# Swapping side chains on an esterase minibinder

The target is an esterase from Bacteroidota.

Target sequence: MLLCALLSGLFFYHKGAQRKSQRHSKEINLDMSFTAKYTVGIGDINYGGHLGNDKALIIFHDARIQFLNNFGLTELNIGESKGIIMVDAQIKYLGQVSLHDELEVDINIEVENTKKFVVNYLVKNAKTHKDVISGTTGMLCFDYTDQKVKQLPETFVNLFE

Starting binder sequence: MDFDMKMEEDGDNVMLFFKSPKKPLVINAYLEDGNVHLLIPQAAMKGKYKKEPKPKGGHLEVVFDANDEEEIEEMNEYIIKVADNFLQ

Modelled complex:
Amino acid sequence: MLLCALLSGLFFYHKGAQRKSQRHSKEINLDMSFTAKYTVGIGDINYGGHLGNDKALIIFHDARIQFLNNFGLTELNIGESKGIIMVDAQIKYLGQVSLHDELEVDINIEVENTKKFVVNYLVKNAKTHKDVISGTTGMLCFDYTDQKVKQLPETFVNLFE
Amino acid sequence: MDFDMKMEEDGDNVMLFFKSPKKPLVINAYLEDGNVHLLIPQAAMKGKYKKEPKPKGGHLEVVFDANDEEEIEEMNEYIIKVADNFLQ
Repeated sequence: MLLCALLSGLFFYHKGAQRKSQRHSKEINLDMSFTAKYTVGIGDINYGGHLGNDKALIIFHDARIQFLNNFGLTELNIGESKGIIMVDAQIKYLGQVSLHDELEVDINIEVENTKKFVVNYLVKNAKTHKDVISGTTGMLCFDYTDQKVKQLPETFVNLFE
Repeated sequence: MDFDMKMEEDGDNVMLFFKSPKKPLVINAYLEDGNVHLLIPQAAMKGKYKKEPKPKGGHLEVVFDANDEEEIEEMNEYIIKVADNFLQ
């Protein structure tokens, strides 16, 4: 009936390993870096044949979704049924982006405080390896059910410590 | 394999948080119409598995009959196998 009861067998398979990992306190160095892929489409290009001014945020958003999905998270649930919203952004245009370019977006995350984390983006042309865009987005933990900013789930923060 | 596991429950939905010294994994599970649905990151689904996964929303979905005791046992073994393989 309850899903947690159906999953109780996980403790049988995990119990021995968990006890061993908790015997000694040690620093965990996680490499949470991730590289997303993005292909520049016609909808990204303005009349002059250049990347539209607003399209950097779309590239960042797409990459952020890929990053979260790679670890089993979504923008609607990063734990405790809490989502995220973007509250600020910084964008630097470093080089030309053309139609059909294959882009690689390097992502890392920095927890800024109990309610906010920053996503860092570095966008490179996959063929030339040149940097074309860099920037950040500030993300707040947000509960869509009551429309309020919340503290980041401890489980989420622990993924990045 | 050494990893930490934490279960976060919200009604018919569960998030399973796994963490090794190298990287994390989150597996989402939900109960619908007498079936347990696992949503597993595509990156974590390497190798051969008894049940064929199906694409769903950037993840892979695997379904188990919640009323079949043998399938639930398989599900729990499936989850641990996925976590063991990915978190190395």

All structures and outcomes here are computed rather than measured, so real binding may differ.

## Mutant 1

Q: With the binder swaps E9R/K22Y/A29G, does predicted binding drop?

A: No, it holds about steady, and the starting design remains the parent sequence.

On the first strand, R9 rests against target C4 just as E9 does, despite the reversed charge. Loop residue K22 only grazes target L30 and D31, whereas Y22 forms a backbone hydrogen bond with D31. Position 29 stays at the fringe of target L3, and binder P41 loses contact with target N70.

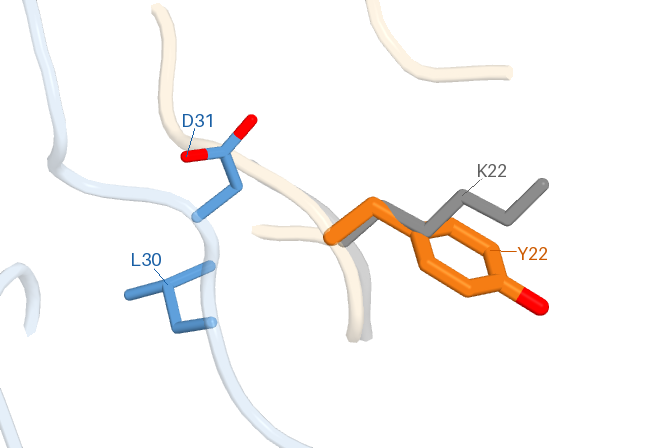
K22Y beside target L30 and D31, with the old side chain gray, the new one orange and target residues blue. Only one of the repeated predictions is pictured each time, with dashes for its possible hydrogen bonds; some don't hold up in repeat predictions, and the text doesn't count them.

## Mutant 2

Q: Does E8D/L31M/A43V/I72W compromise binding relative to the parent sequence?

A: Yes, it is predicted to, so the swaps are dropped.

Binder E8 lies against target G79 and E80 and hydrogen-bonds to the E80 backbone, which a shorter aspartate may struggle to reach. Tryptophan could also crowd target L6, where binder I72 sits. The mutant cannot be placed reliably on the target, so both ideas are guesses.

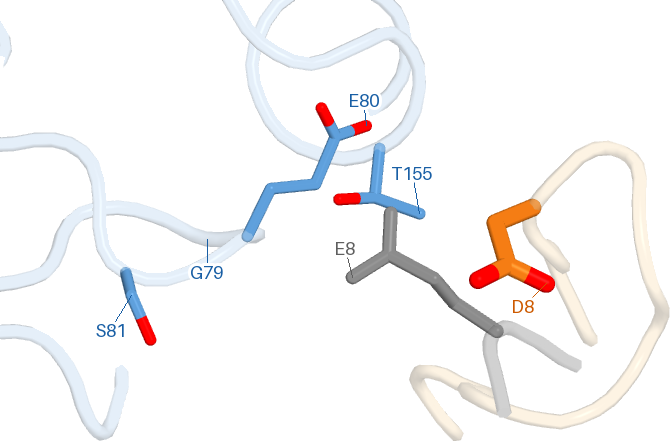
E8D near target G79, E80 and S81.

## Mutant 3

Q: Is P24R/A66I/I72E better, worse or a tie?

A: Worse, by prediction, and the parent sequence stays.

Binder P24 nestles among target M32, F71 and L159, while I72 meets target L6. No dependable complex emerges, but putting charges against these greasy surfaces is a plausible cause.

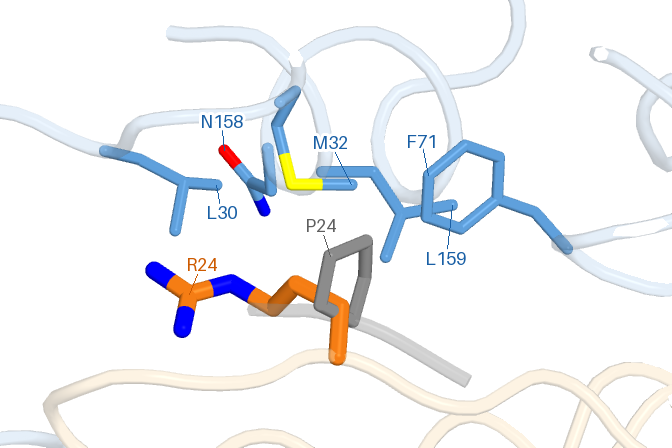
P24R among target M32, F71 and L159.

## Mutant 4

Q: Is binding stronger or weaker with M5F/S20N/P41A/H59K?

A: Weaker in the model, so nothing carries forward.

Binder M5 touches target L10, F11 and H14, where a rigid ring may fit less easily. Binder P41 and H59 both meet target G72, and H59 hydrogen-bonds to the backbone of target N69. The new contacts are uncertain, and no single swap can be blamed.

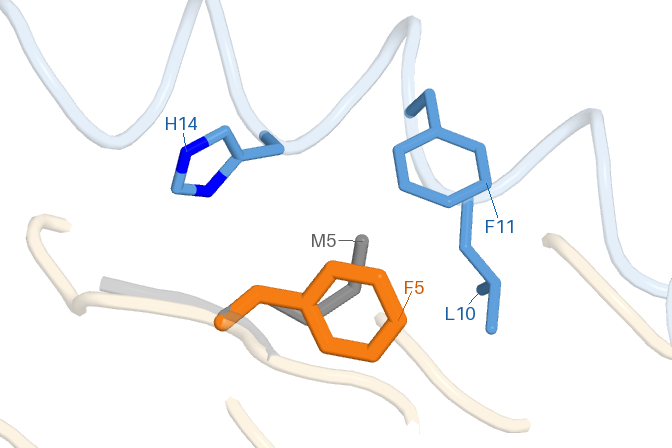
M5F beside target L10, F11 and H14.

## Mutant 5

Q: Is K22E/H59K/I72E predicted to bind more strongly?

A: No, it appears to bind more weakly and is set aside.

H59K again removes the ring lying against target N69 and G72, and I72E again brings a charge toward target L6. K22E might also repel target D31. Without a trustworthy placement, these remain inferences.

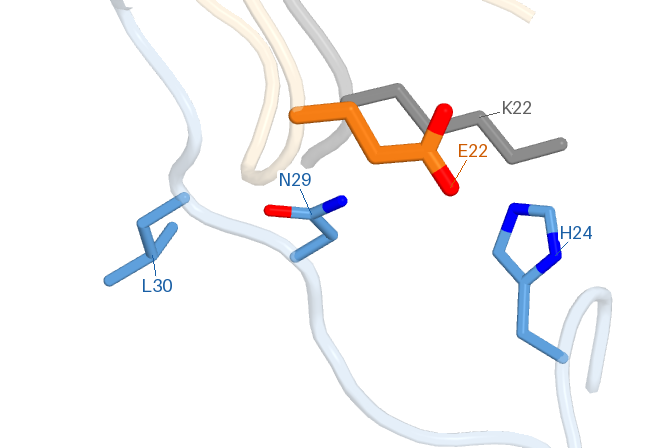
K22E with target H24, N29 and L30.

## Mutant 6

Q: Judge M15Q/H59R/N76K: does predicted binding drop?

A: Yes, it drops, and the parent sequence is kept.

On the binder's helix, N76 hydrogen-bonds to the backbone of target L6 and fits against L7, G9 and L10. A long, charged lysine may not suit that close approach. The other swaps alter residues touching target N77 and G79 (M15Q) and N69 and G72 (H59R), and the resulting interface is unresolved.

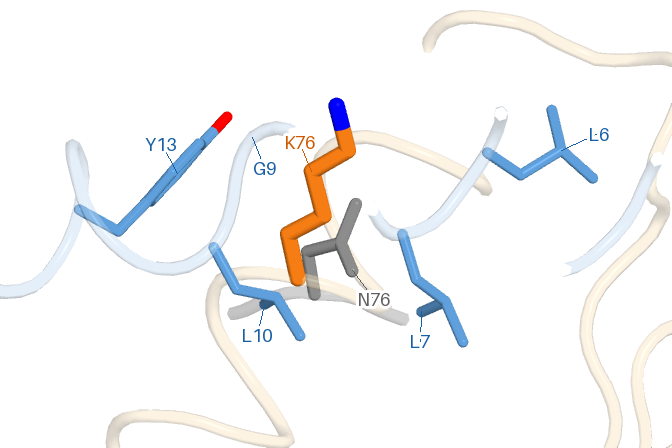
N76K near target L6, L7, G9 and L10.

## Mutant 7

Q: Does D12M/P21D/N76W compromise binding?

A: Yes, according to the prediction, so it is discarded.

Binder loop residues D12 and P21 hardly reach the target, which makes N76W the likeliest suspect. Tryptophan puts a bulky ring where a small amide bonds to the backbone of target L6, although the model offers no firm arrangement to confirm a clash.

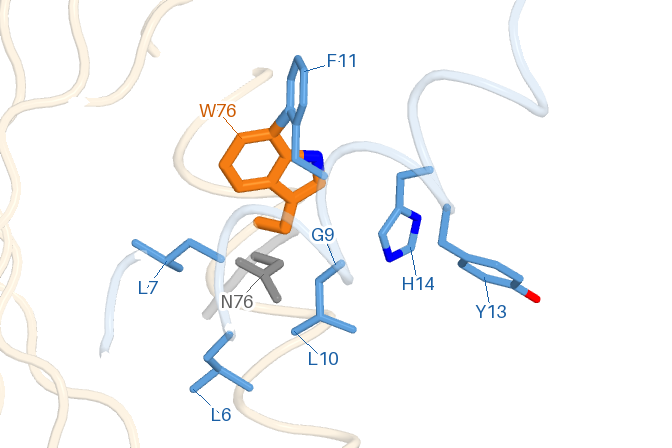
N76W with target L6, L7, L10 and Y13.

## Mutant 8

Q: Which tag fits E9W/D10N/D12L/P41T: better, worse or tie?

A: Worse, as computed, leaving the parent sequence unchanged.

Binder E9 touches target C4, D10 hydrogen-bonds to target S81, and P41 leans on target N70 and G72. Losing proline might loosen its loop, but the mutant's position is uncertain and the old contacts give no clear explanation.

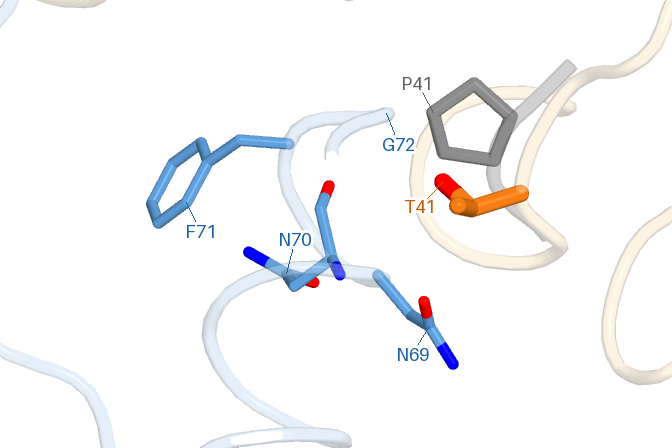
P41T, laid onto the parent's pose, near target N70 and G72.

## Mutant 9

Q: Pick the word for M7F/K19S/E77T binding: stronger or weaker?

A: Weaker is the prediction, and the swaps are left behind.

Binder M7 fits among target C4, L7 and F11, where phenylalanine may be too broad. The shorter S19 and T77 may fall short of target N158 and Y13, respectively, which the original residues reach. No reliable structure separates these possibilities.

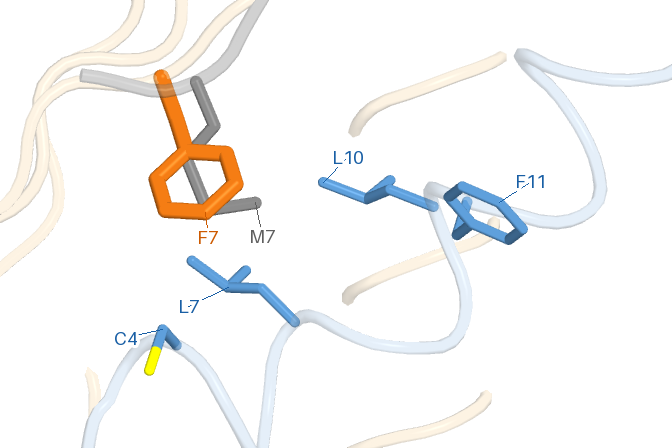
M7F among target C4, L7, L10 and F11.

## Mutant 10

Q: Is D10N/M15Q/V26Y predicted to bind more strongly?

A: Yes, it appears to bind far more strongly, and it becomes the parent sequence.

On the third strand, V26 makes a backbone hydrogen bond with target F71 and touches G72 and L73. Y26 keeps all of this and also settles against target F71 and L159, suggesting that its ring covers hydrophobic surface beyond valine's reach.

N10 preserves the hydrogen bond to target S81, while Q15 only skims target N77 and G79, where M15 sits closer. Some contacts disappear, including the bond from binder K19 to target N158. Tyrosine is the most tempting explanation, but it is never tested alone.

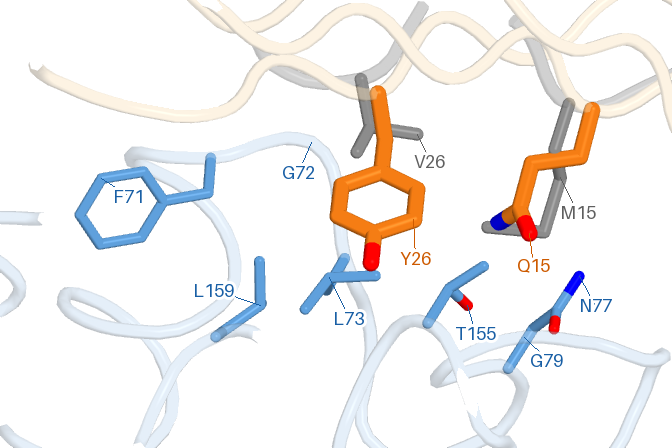
V26Y and M15Q with target F71, L73, N77, G79 and L159.

## Mutant 11

Q: Does predicted binding drop with M5F/D12Y/P21W/N28E?

A: Yes, it falls far below that of the new parent sequence, which stays.

Binder N28 hydrogen-bonds to the backbone of target G72. If its amide is the donor, glutamate cannot substitute. M5F also returns beside target L10, F11 and H14, and large rings enter peripheral loops. The model finds no convincing fit, leaving the cause open.

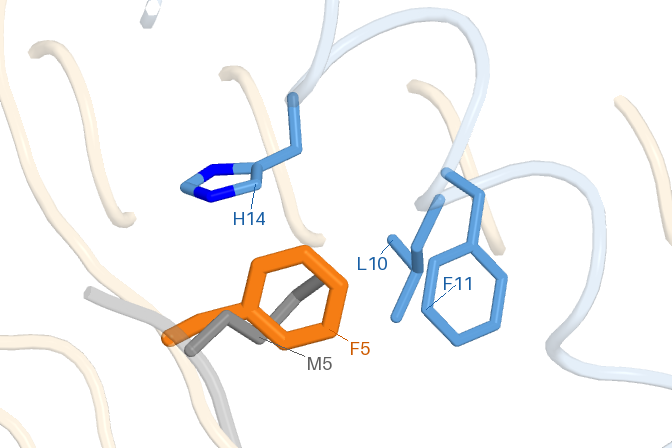
M5F next to target L10, F11 and H14.

## Mutant 12

Q: Does D2R/A43S/H59R compromise binding relative to the parent sequence?

A: Yes, severely in the prediction, so it is not kept.

Binder D2 has no lasting contact and A43 only brushes target N70, while H59 rests on target G72. Arginine may suit that spot less well than a compact ring, though its own contacts cannot be established.

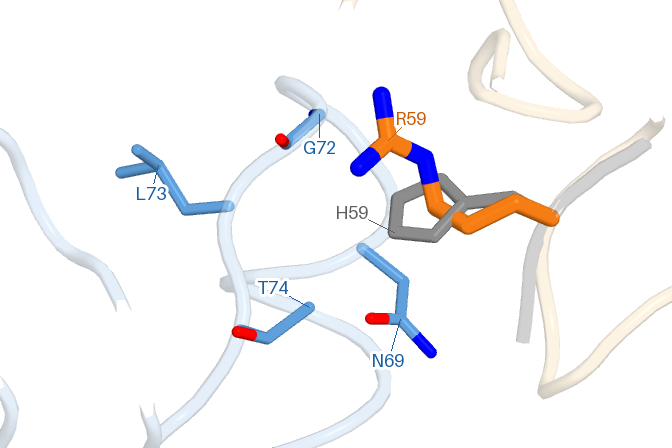
H59R, overlaid on the parent's pose, near target N69 and G72.

## Mutant 13

Q: Better, worse or tie for P21N/K22L/P24R?

A: Far worse, as modelled, and the parent sequence stands.

Arginine again replaces the proline facing target M32, F71 and L159, probably a poor home for a charge. Binder K22 now has a backbone hydrogen bond to target D31, which changes at 21 and 22 could disturb by reshaping the loop. The mutant's binding geometry is unclear.

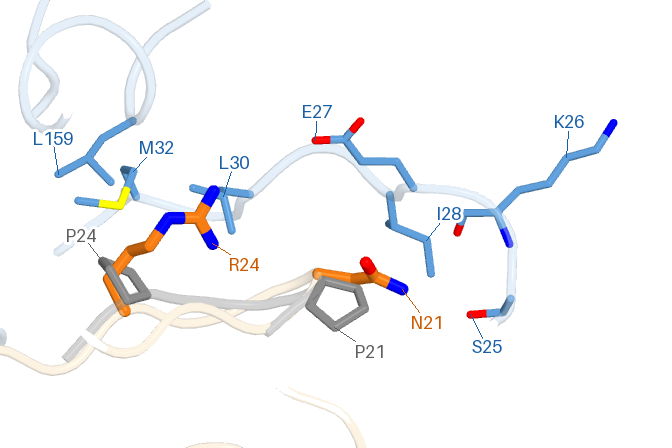
P24R and P21N, laid onto the parent's pose, with target I28, L30, M32 and L159.

## Mutant 14

Q: Does D12F/F17N/A29M/N76M make binding stronger or weaker?

A: Much weaker, the model predicts, so the swaps are dropped.

F17N removes a ring that lies on target T155 and L159. N76M removes the amide at the position bonded to the backbone of target L6. Either loss could matter, but there is no credible complex to inspect.

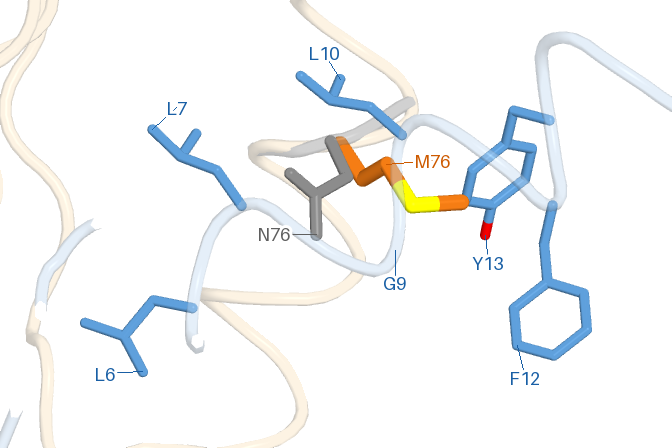
N76M, superimposed on the parent's pose, near target L6, G9, L10 and Y13.

## Mutant 15

Q: Is M5K/M7I/L16M/A43S predicted to bind more strongly?

A: Yes, it appears to, and all four swaps join the parent sequence.

M5 lies against target L10, F11 and H14, whereas K5 keeps F11 and hydrogen-bonds to the L10 backbone. I7 retains methionine's contacts with target C4, L7 and F11. M16 holds on to target L7 and trades L10 for F11. Where A43 merely grazes target N70, S43 brings a hydroxyl and hydrogen-bonds to that residue's backbone and side chain.

Elsewhere, binder F18 reaches target F11 and H59 regains its bond to target N69, while binder F3 and V14 lose target H14 and L7, respectively. The added bonds and the fit around F11 may both help, but no swap is isolated.

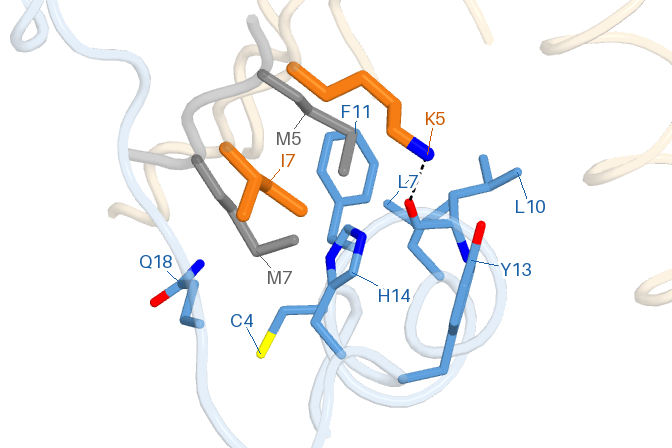
M7I and M5K with target C4, L7, L10, F11 and H14.

## Mutant 16

Q: Judge Q15I/K19H/K22W: does predicted binding drop?

A: Yes, sharply, and the parent sequence is retained.

Binder Q15 sits loosely near target N77 and G79, K19 touches target L30, and K22 pairs its backbone with target D31. Rings may fit less well here than flexible lysines, but the mutant has no settled placement, and these modest contacts do not explain so large a fall.

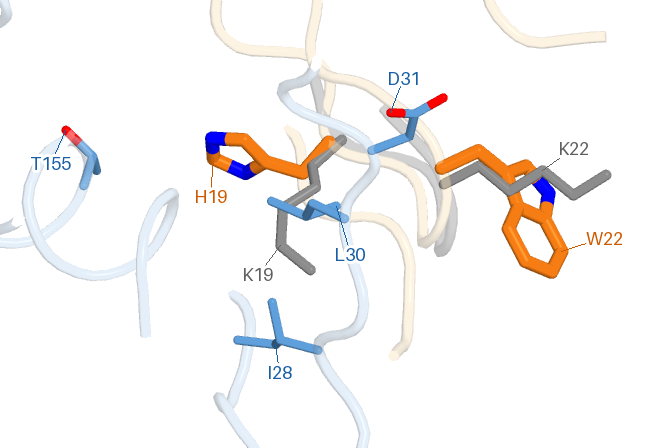
K22W and K19H, overlaid on the parent's pose, near target I28, L30 and D31.

## Mutant 17

Q: Does V14L/H59K/N76Y compromise binding?

A: Yes, the expected loss is large, so nothing is carried over.

Binder H59 and N76 bond to the target backbone at N69 and L6, respectively, and both are replaced. V14L also adds bulk beside target L3. Although the new contacts are unknown, the result fits a preference for the original residues at 59 and 76.

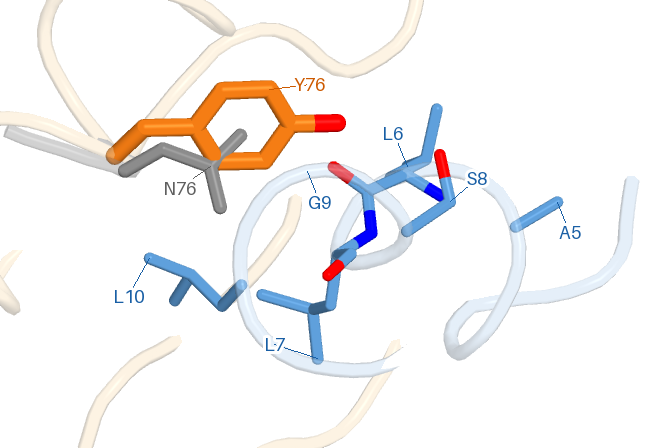
N76Y, laid onto the parent's pose, beside target L6, G9 and L10.

## Mutant 18

Q: How should K22H/M45L/I80M be tagged: better, worse or tie?

A: Better, by prediction, and it becomes the parent sequence.

H22 keeps the backbone hydrogen bond to target D31, and helix residue M80 touches target L10 as I80 does. Loop position 45 has no consistent target contact before or after. The contacts do not explain the gain.

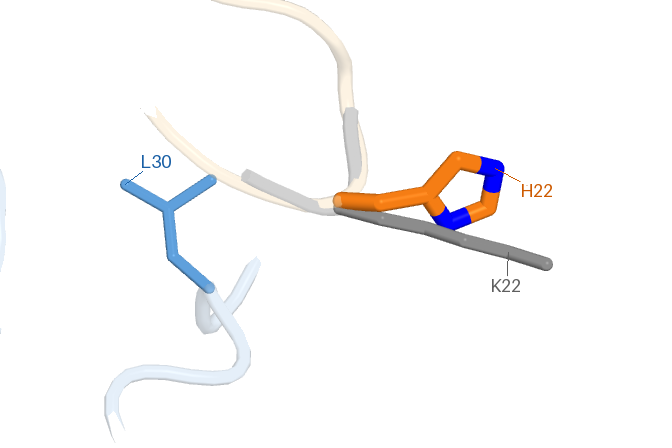
K22H beside target L30.

## What this target wants from a binder

Mutant 18 is the best design overall and is predicted to be far better than the start. It carries M5K/M7I/D10N/M15Q/L16M/K22H/V26Y/A43S/M45L/I80M.

Final binder sequence: MDFDKKIEENGDNVQMFFKSPHKPLYINAYLEDGNVHLLIPQSALKGKYKKEPKPKGGHLEVVFDANDEEEIEEMNEYIMKVADNFLQ

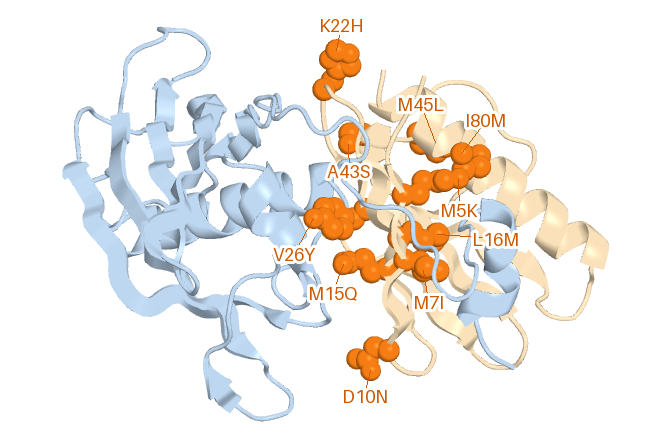
The final complex, with the target pale blue, the binder pale orange and side chains that differ from the start as orange spheres.

The predictions favor hydrophobic cover for the target's N-terminal stretch of L3, C4, L6, L7, L10 and F11. Binder I7, V14, M16 and F18 supply it from the strands, and I72, M75, I79 and M80 from the helix. The target patch around M32, F71 and L159 appears to suit rings, here binder F17, P24 and Y26.

Around these surfaces, the predictions favor compact hydrogen-bonding residues: N10 for target S81, N28 for target G72, S43 for target N70, H59 for target N69 and N76 for target L6. Binder K5 adds a bond to target L10, while position 22 meets target D31 through its backbone, whether as lysine, tyrosine or histidine.

They disfavor arginine at binder position 24, glutamate or tryptophan at 72, phenylalanine at 5, lysine or arginine at 59, and larger residues at 76. These cautions are inferred from grouped swaps, and a losing group can hide an acceptable change: D10N, M15Q and A43S each appear in a losing mutant and also in the best design.